# Editing a nanobody against restriction enzyme BgcI subunit beta

The target, restriction enzyme BgcI subunit beta from *Streptococcus mitis*: MKNRKWKEFRLAELFQVKRGKRLVESSRIAGMRPFITAGFHNSGIASFIANSEQEIFPKNTITIDMFANAFYRNYSYSAEDNILVLINDDISENCKLFITSVFDNANQFSYGKQYRLGNFKRQKIMLPVTNYGTPDWAFMEEYVQIKLNKIKSRLPIDFLDQIK

The starting nanobody, numbered sequentially rather than by an antibody scheme: QVQLAESGGGLVQPGGSLRLSCSASGGVSSLEPMGWYRQAPGKQRELVASIFLKNGGITNYADSVKGRFTISRDNVEKRVYLEMNNLKPEDTAVYYCNAQDMDNQYWGQGTQVTVSS

Co-folded model of the target and the binder:
Amino acid sequence: MKNRKWKEFRLAELFQVKRGKRLVESSRIAGMRPFITAGFHNSGIASFIANSEQEIFPKNTITIDMFANAFYRNYSYSAEDNILVLINDDISENCKLFITSVFDNANQFSYGKQYRLGNFKRQKIMLPVTNYGTPDWAFMEEYVQIKLNKIKSRLPIDFLDQIK
Amino acid sequence: QVQLAESGGGLVQPGGSLRLSCSASGGVSSLEPMGWYRQAPGKQRELVASIFLKNGGITNYADSVKGRFTISRDNVEKRVYLEMNNLKPEDTAVYYCNAQDMDNQYWGQGTQVTVSS
């Protein structure tokens, strides 16, 4: 469909990775900070907490859970220990949305075969490239922006805050 | 710079209703989430309700207010509301608006709600 060339890139060469910390349900203090656990429901938001001992991860990050569900986070949050947090402040929000959308490990992982740090270190993704073979960040930026503008033209403004 | 202003508190009889409003002003680009805490004399401050508009919108309520209180938000004007119905004497407290921005929390000055005959 596109004329653009694509190449494989290692996720570990694009992002630093951190892990969340274990916080069993009985230790959770009710609050307003999203707490991410494994699973697809509500993009992994299991509850809202106030625990001061939990690390707060910034917005503009990507999480990968033990089932290899990838979610772009445009809000701050804490996460359980089976959540990997991908950090690179030099990659834009739209490019992170692009990367999240091309991340595909569906049906490869389960409770019996979990996505772990070793899987992340070996993880490759296909990205569009410049004529020099580097990731084409400008293309990814524009592609996502065009898709977002199409959605915005069809929906009320206050609803649009919920999907980005 | 961020300022939260509450309104709508007052004296009401048991079974009555009140609507609290909180407006946010100042220079932050995003306040998410927003919500209400309350503190009765001699008690610790407790979360009453919160609203998180990202990810399709998620509301949360303390068990003691479920079914009686409703939180809503006008994200365009950065306002949050708490509709309080079927009020009980145990709902008597100072109600505080709270908003969060990554590492920062912002609090209003509080508005008194008193439920008494």

All structures and binding effects described here were computed, not measured.

## Design 1: S50G

The starting nanobody served as the first template. S50G removed the side chain of its CDR2 residue Ser50, which had rested against target Met32.

The design underperformed badly in silico, and the template stayed. No reliable binding geometry emerged. Glycine may have left a gap beside Met32 or loosened the nanobody's backbone.

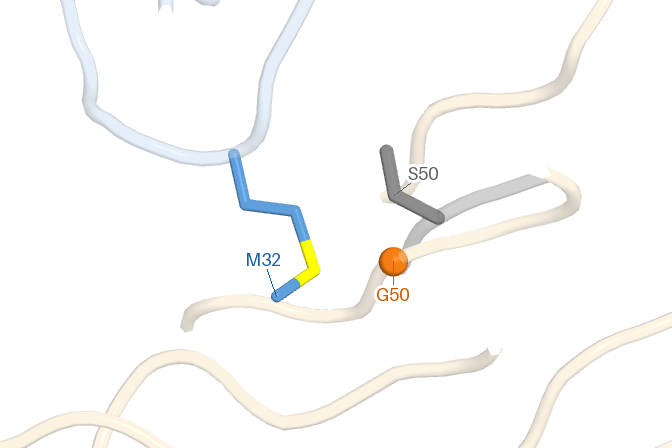
S50G beside target Met32, with the old side chain in gray, the new one in orange and the target's residues in blue. These views use one predicted model apiece and draw its polar contacts as dashes; only those that persist from model to model count as bonds in the text.

## Design 2: S50I and D103S

S50I put a branched hydrocarbon next to target Met32, while D103S shortened CDR3's Asp103, which had grazed target Ile56.

The pair was predicted to be very harmful and was dropped. The nanobody could not be placed with confidence. Isoleucine may have crowded Met32, although its effect was not separated from that of D103S.

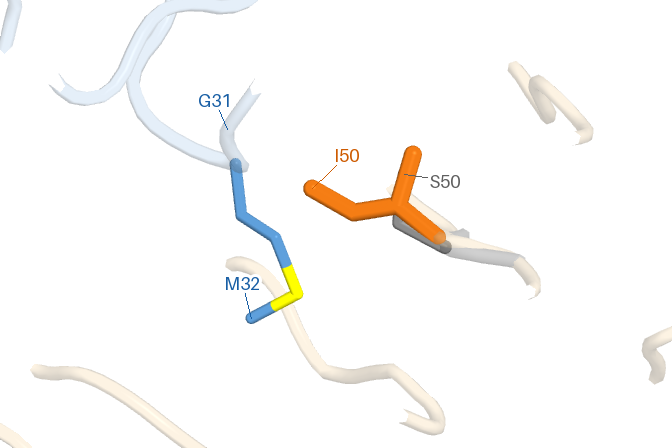
S50I laid onto the template's pose, near target Gly31 and Met32.

## Design 3: K54Y

Lys54 in CDR2 lay against target Asn74 and Tyr75. K54Y exchanged its flexible, charged chain for an aromatic ring.

This design underperformed the template in silico and was set aside. Its pose was uncertain, so contacts could not explain the result; a rigid ring was perhaps harder to accommodate.

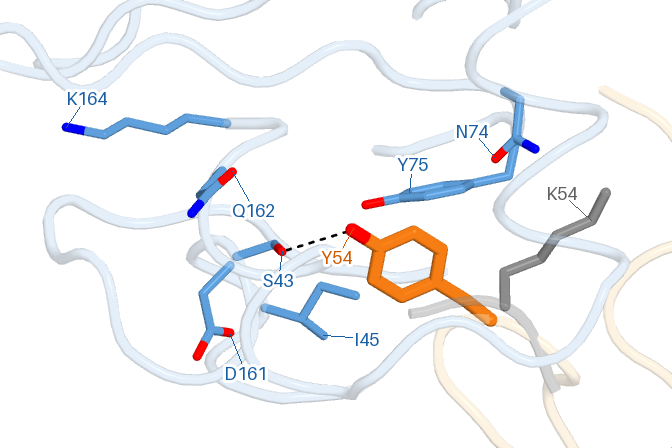
K54Y among target residues including Asn74, Tyr75 and Gln162.

## Design 4: G35T, G57A, I58P and N98D

Gly35 in CDR1 had brushed target Met32, and Asn98 in CDR3 had packed against it. In CDR2, Gly57 had just reached target Gln162, while Ile58 covered target Asn42, Ile45 and Phe48.

Together the edits were predicted to be severely harmful, and none was kept. No dependable complex resulted. Proline could have distorted CDR2, and aspartate could have brought charge too close to the nonpolar methionine.

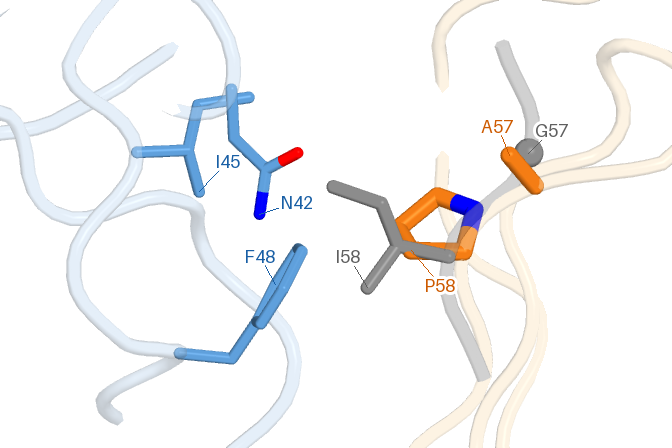
I58P and G57A overlaid on the template's pose, with target Asn42, Ile45 and Phe48.

## Design 5: Q100M

Gln100 in CDR3 leaned on target Met32. Q100M replaced its polar amide with a thioether of similar reach.

The design outperformed the template in silico and took its place. Met100 kept the Met32 contact, and the nanobody's Asp103 now settled against target Ile56. A flexible, nonpolar chain probably suited Met32 better, since burying an amide costs hydrogen bonds to water.

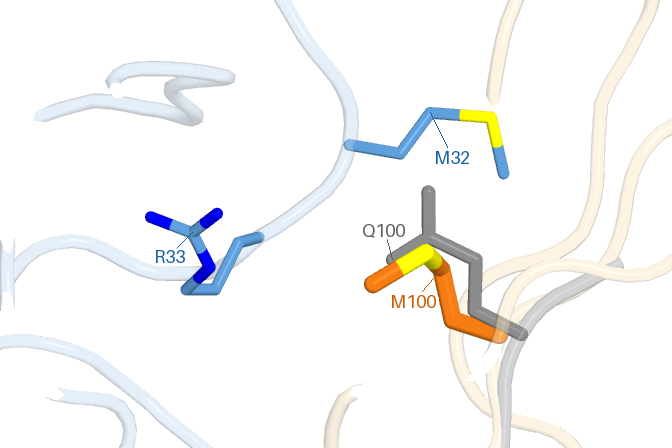
Q100M next to target Met32 and Arg33.

## Design 6: S30E, P33K, F52Y and N55V

In CDR1, Ser30 had skimmed target Lys59 and Pro33 had sat against target Met32. In CDR2, Phe52 had contacted target Pro34, Ile45, Phe48 and Tyr75. Nearby Asn55 had touched Ile45 and hydrogen-bonded to target Ser43 and the backbones of Asn42 and Gln162.

In silico, the combination heavily underperformed the Q100M template, which remained. With no trustworthy pose, the cause was unclear; lysine's charge beside Met32 was one candidate.

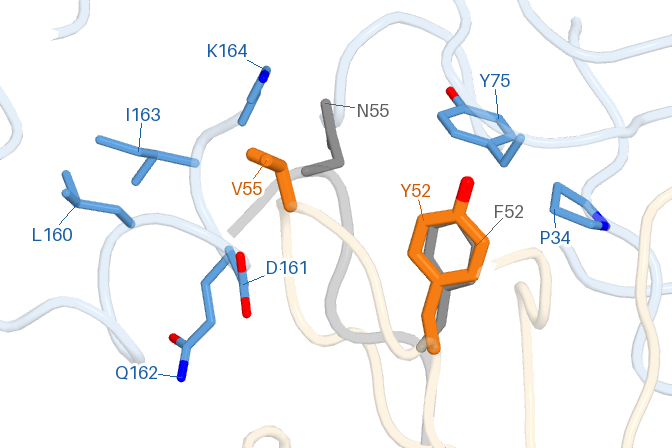
N55V and F52Y superimposed on the template's pose, with target residues including Pro34, Tyr75 and Gln162.

## Design 7: G56R and I58V

Gly56 in CDR2 shared a backbone-to-backbone hydrogen bond with target Gln162. G56R gave it a long, charged side chain, and I58V trimmed the residue spanning target Asn42, Ile45 and Phe48.

The edits were predicted to be harmful and were not retained. Arg56 found no lasting partner, Val58 reached only Phe48, and the nanobody's Asn55 lost its own backbone bond to Gln162. Reduced packing and a shifted loop may both have contributed.

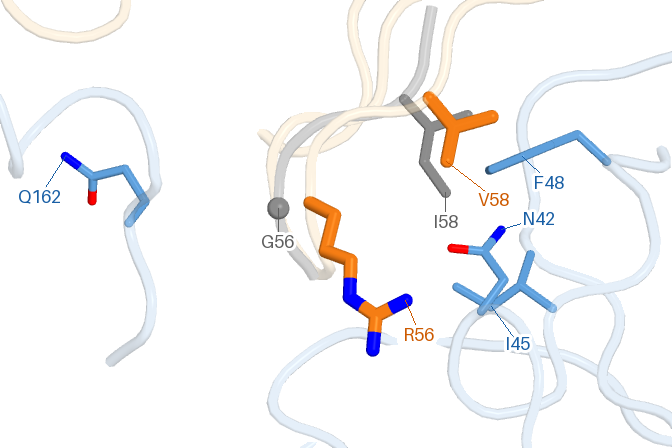
I58V and G56R with target Asn42, Ile45, Phe48 and Gln162.

## Design 8: F52L and A99P

F52L placed a smaller, aliphatic side chain where Phe52 had met target Pro34, Ile45, Phe48 and Tyr75. A99P altered a CDR3 alanine in faint contact with target Met32.

The design underperformed by a wide margin in silico and was discarded. Its binding mode was unresolved. Proline, which lacks a backbone NH, might have disturbed the base of CDR3, but neither edit was tested alone.

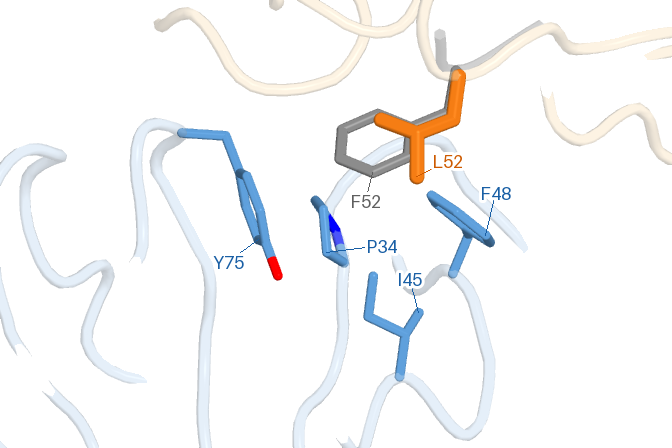
F52L mapped onto the template's pose, among target Pro34, Ile45, Phe48 and Tyr75.

## Design 9: F52W, L53V, K54R and D103I

F52W enlarged the ring facing the target's patch around Pro34 and Phe48. Neighboring Leu53 had lightly touched target Asp161 and Gln162, Lys54 had met target Asn74 and Tyr75, and Asp103 had rested on target Ile56.

This set was predicted to be highly harmful, leaving the template unchanged. No convincing complex was found. Tryptophan may have been too bulky, though any of the edits could have mattered.

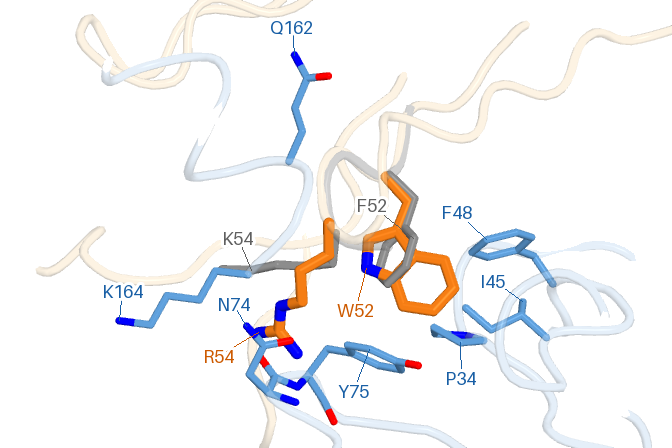
K54R and F52W laid onto the template's pose, near target Pro34, Phe48, Asn74 and Tyr75.

## Design 10: M102F and D103F

Two adjacent CDR3 residues became phenylalanines. Met102 had packed against target Pro58 and Ser76, with a backbone hydrogen bond to the latter, and Asp103 had contacted target Ile56.

The design strongly underperformed in silico and went no further. It had no reliable pose; two neighboring rings possibly fitted this target loop poorly.

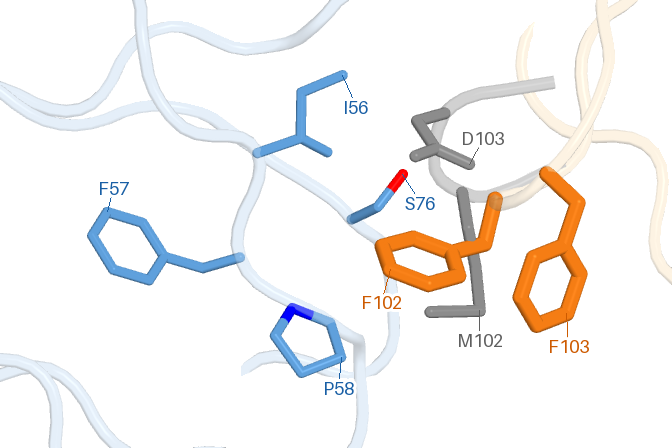
M102F and D103F beside target Ile56, Phe57, Pro58 and Ser76.

## Design 11: G56L

G56L added a branched side chain to the CDR2 glycine whose backbone bonded to target Gln162.

The edit was predicted to be very harmful, so glycine stayed. The nanobody's placement became uncertain. Glycine permits backbone angles that other residues resist, which could account for both this result and that of the G56R design.

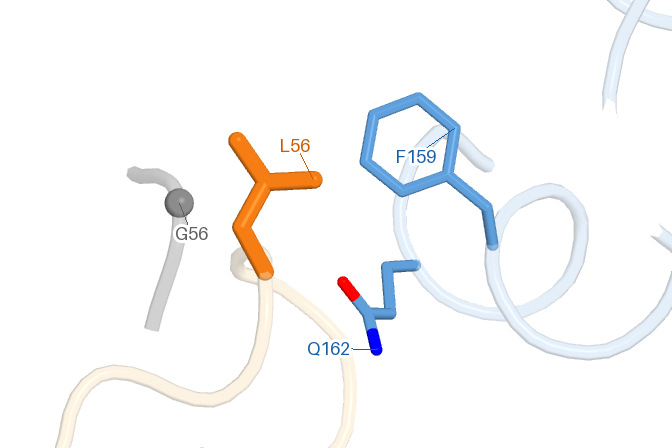
G56L near target Phe159 and Gln162.

## Design 12: S50A

S50A removed only the hydroxyl from the serine against target Met32.

In silico the design fell far short of the template and was rejected. No clear pose remained. Since glycine also underperformed, small size seemed insufficient here. The hydroxyl may have supported the local structure, although it had shown no hydrogen bond to the target.

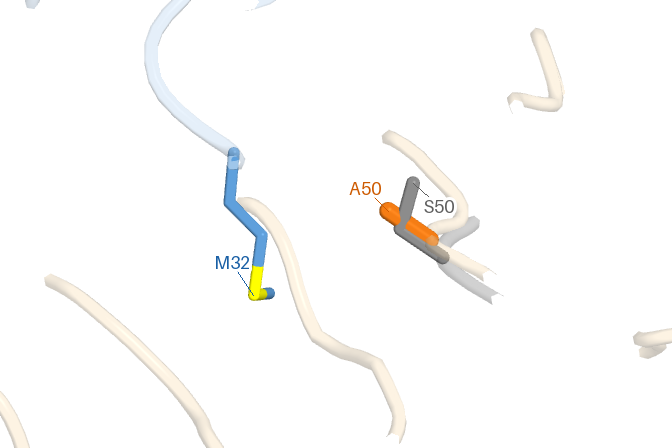
S50A beside target Met32.

## Design 13: G35S and D103M

G35S added a small polar group at the fringe of target Met32, and D103M made the residue against target Ile56 nonpolar.

Predicted to be severely harmful, the pair was left behind. The complex could not be modelled confidently. Like threonine earlier, serine may have lacked room at nanobody position 35, but D103M confounded the comparison.

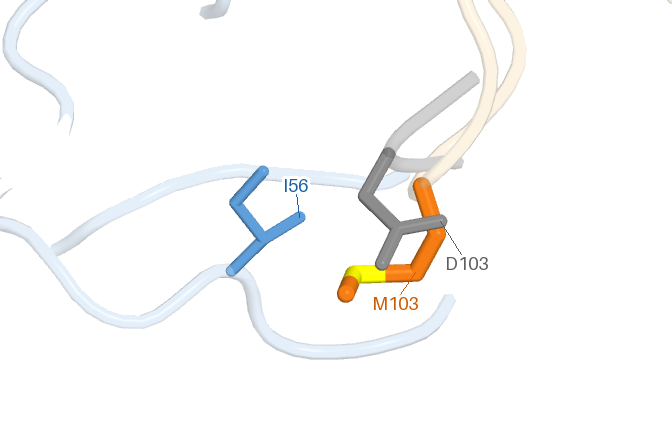
D103M overlaid on the template's pose, next to target Ile56.

## Design 14: G35A

G35A added a single methyl group to the CDR1 glycine that grazed target Met32.

The design greatly underperformed in silico, and Gly35 was retained. Again no dependable pose emerged. This isolated edit suggested that the position had little tolerance for a side chain, consistent with the serine and threonine designs.

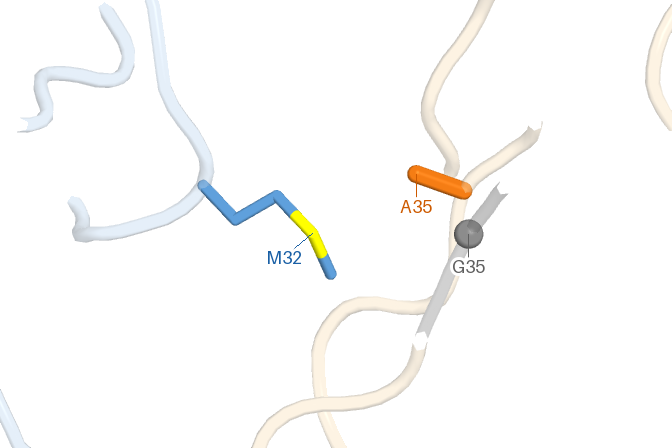
G35A next to target Met32.

## Design 15: I58D and D103E

I58D introduced a carboxylate where isoleucine had covered target Asn42, Ile45 and Phe48. D103E lengthened the acidic residue on target Ile56.

These edits were predicted to be strongly harmful and were not adopted. The binding geometry was undetermined. Burying charge against Ile45 and Phe48 was a plausible cost, though D103E could have contributed.

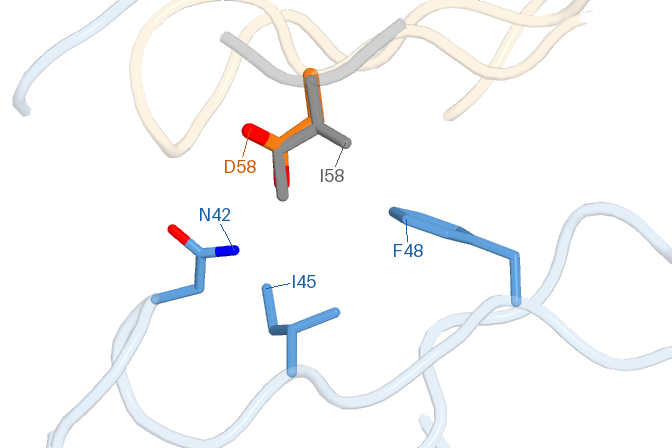
I58D placed on the template's pose, with target Asn42, Ile45 and Phe48.

## Design 16: P33A and F52L

P33A removed the CDR1 proline ring that lay on target Met32. F52L again shrank the residue facing target Pro34, Ile45, Phe48 and Tyr75.

The design far outperformed the template in silico and replaced it, carrying Q100M along. Ala33 only brushed Met32, and Leu52 kept Pro34 and Phe48. The nanobody's Glu32 gained a salt bridge to target Arg33, packing against Tyr75 and a hydrogen bond to the Ser76 backbone. Meanwhile, its Asn55 lost the hydrogen bonds to target Asn42, Ser43 and Gln162.

The smaller residues may have let CDR1 settle closer, though neither could be credited alone. Leucine's acceptance here hinted that A99P had caused the earlier loss, or that F52L needed P33A.

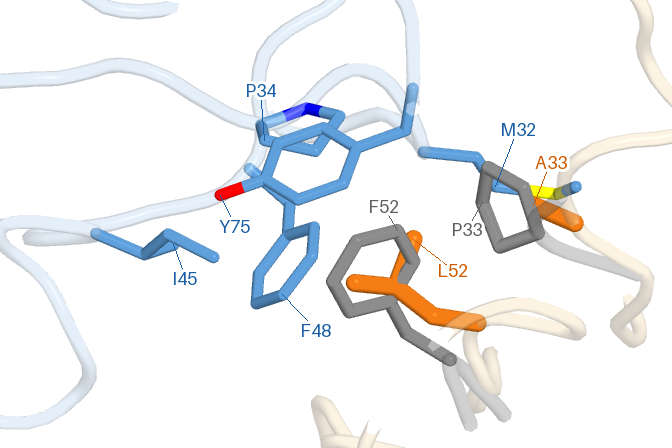
F52L and P33A with target Met32, Pro34, Ile45, Phe48 and Tyr75.

## Design 17: K54D, N55P, M102R and D103F

In the new template, Lys54 lay on target Tyr75, close to the like charge of target Lys59. Met102 contacted target Ile56, Pro58 and Ser76, and its backbone bonded to target Arg33. Asn55 and Asp103 had no stable target partners.

The combination was predicted to be helpful and became the template. Arg102 preserved methionine's packing and hydrogen-bonded to the Ile56 backbone, while the Arg33 bond disappeared. Asp54 skimmed target Asn74 and Tyr75, Pro55 grazed Asn74, and Phe103 just reached Ile56. The nanobody's Glu32 lost its salt bridge and Tyr75 contact, and its Asn60 lost a bond to the backbone of target Gly31.

Relief of charge repulsion and arginine's new bond may have outweighed these losses, but no edit was isolated.

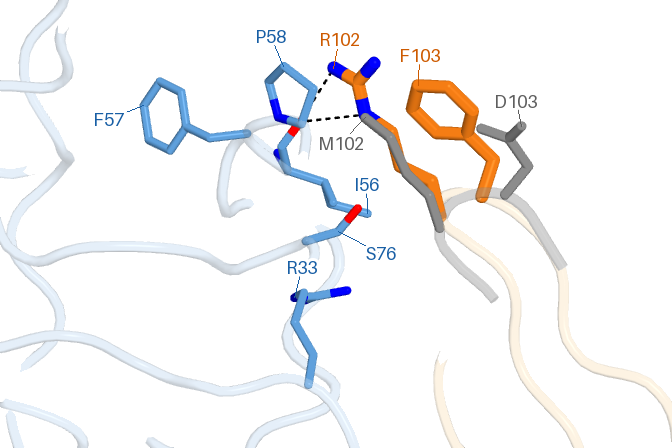
M102R and D103F near target Arg33, Ile56, Phe57, Pro58 and Ser76.

## The final design

Design 17 was the best overall and far outperformed the starting nanobody in silico. It carried P33A, F52L, K54D, N55P, Q100M, M102R and D103F, and its interface was predicted with confidence.

Its sequence: QVQLAESGGGLVQPGGSLRLSCSASGGVSSLEAMGWYRQAPGKQRELVASILLDPGGITNYADSVKGRFTISRDNVEKRVYLEMNNLKPEDTAVYYCNAMDRFNQYWGQGTQVTVSS

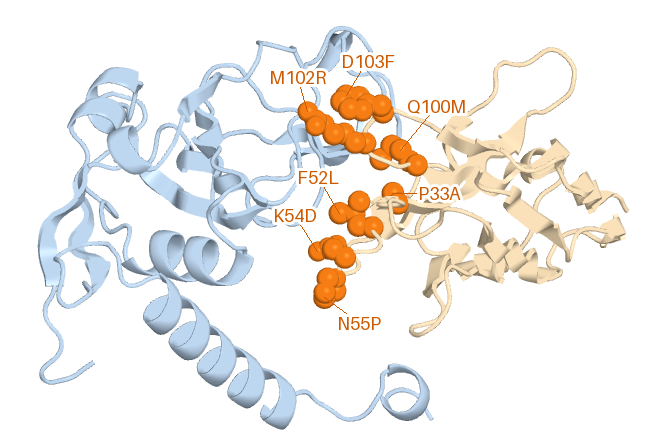
The whole final complex, with the target in pale blue, the nanobody in pale orange and side chains that differ from the start as orange spheres.

## What the predictions favored

The predictions favored a close-fitting, largely nonpolar cradle for target Met32, formed by the nanobody's Ala33, Tyr37, Leu47, Ser50, Asn98 and Met100. Single edits supported methionine at 100, serine at 50 and glycine at nearby 35.

On the target's Pro34, Phe48 and Tyr75 patch, they favored medium-sized hydrophobic residues: Leu52, introduced together with Ala33, and Ile58, which joined framework Asn60 against Phe48. Along the target's loops, the preferred design used long polar side chains, with Glu32 bonding to target Ser76 and Arg102 to the backbone of target Ile56.

The predictions disfavored replacing the nanobody's Gly35, Ser50 or Gly56, or putting tyrosine at 54. Less certainly, because the edits came in groups, they also disfavored larger rings at 52, charge at 33, 58 or 98, proline at 58 or 99, and paired phenylalanines at 102 and 103.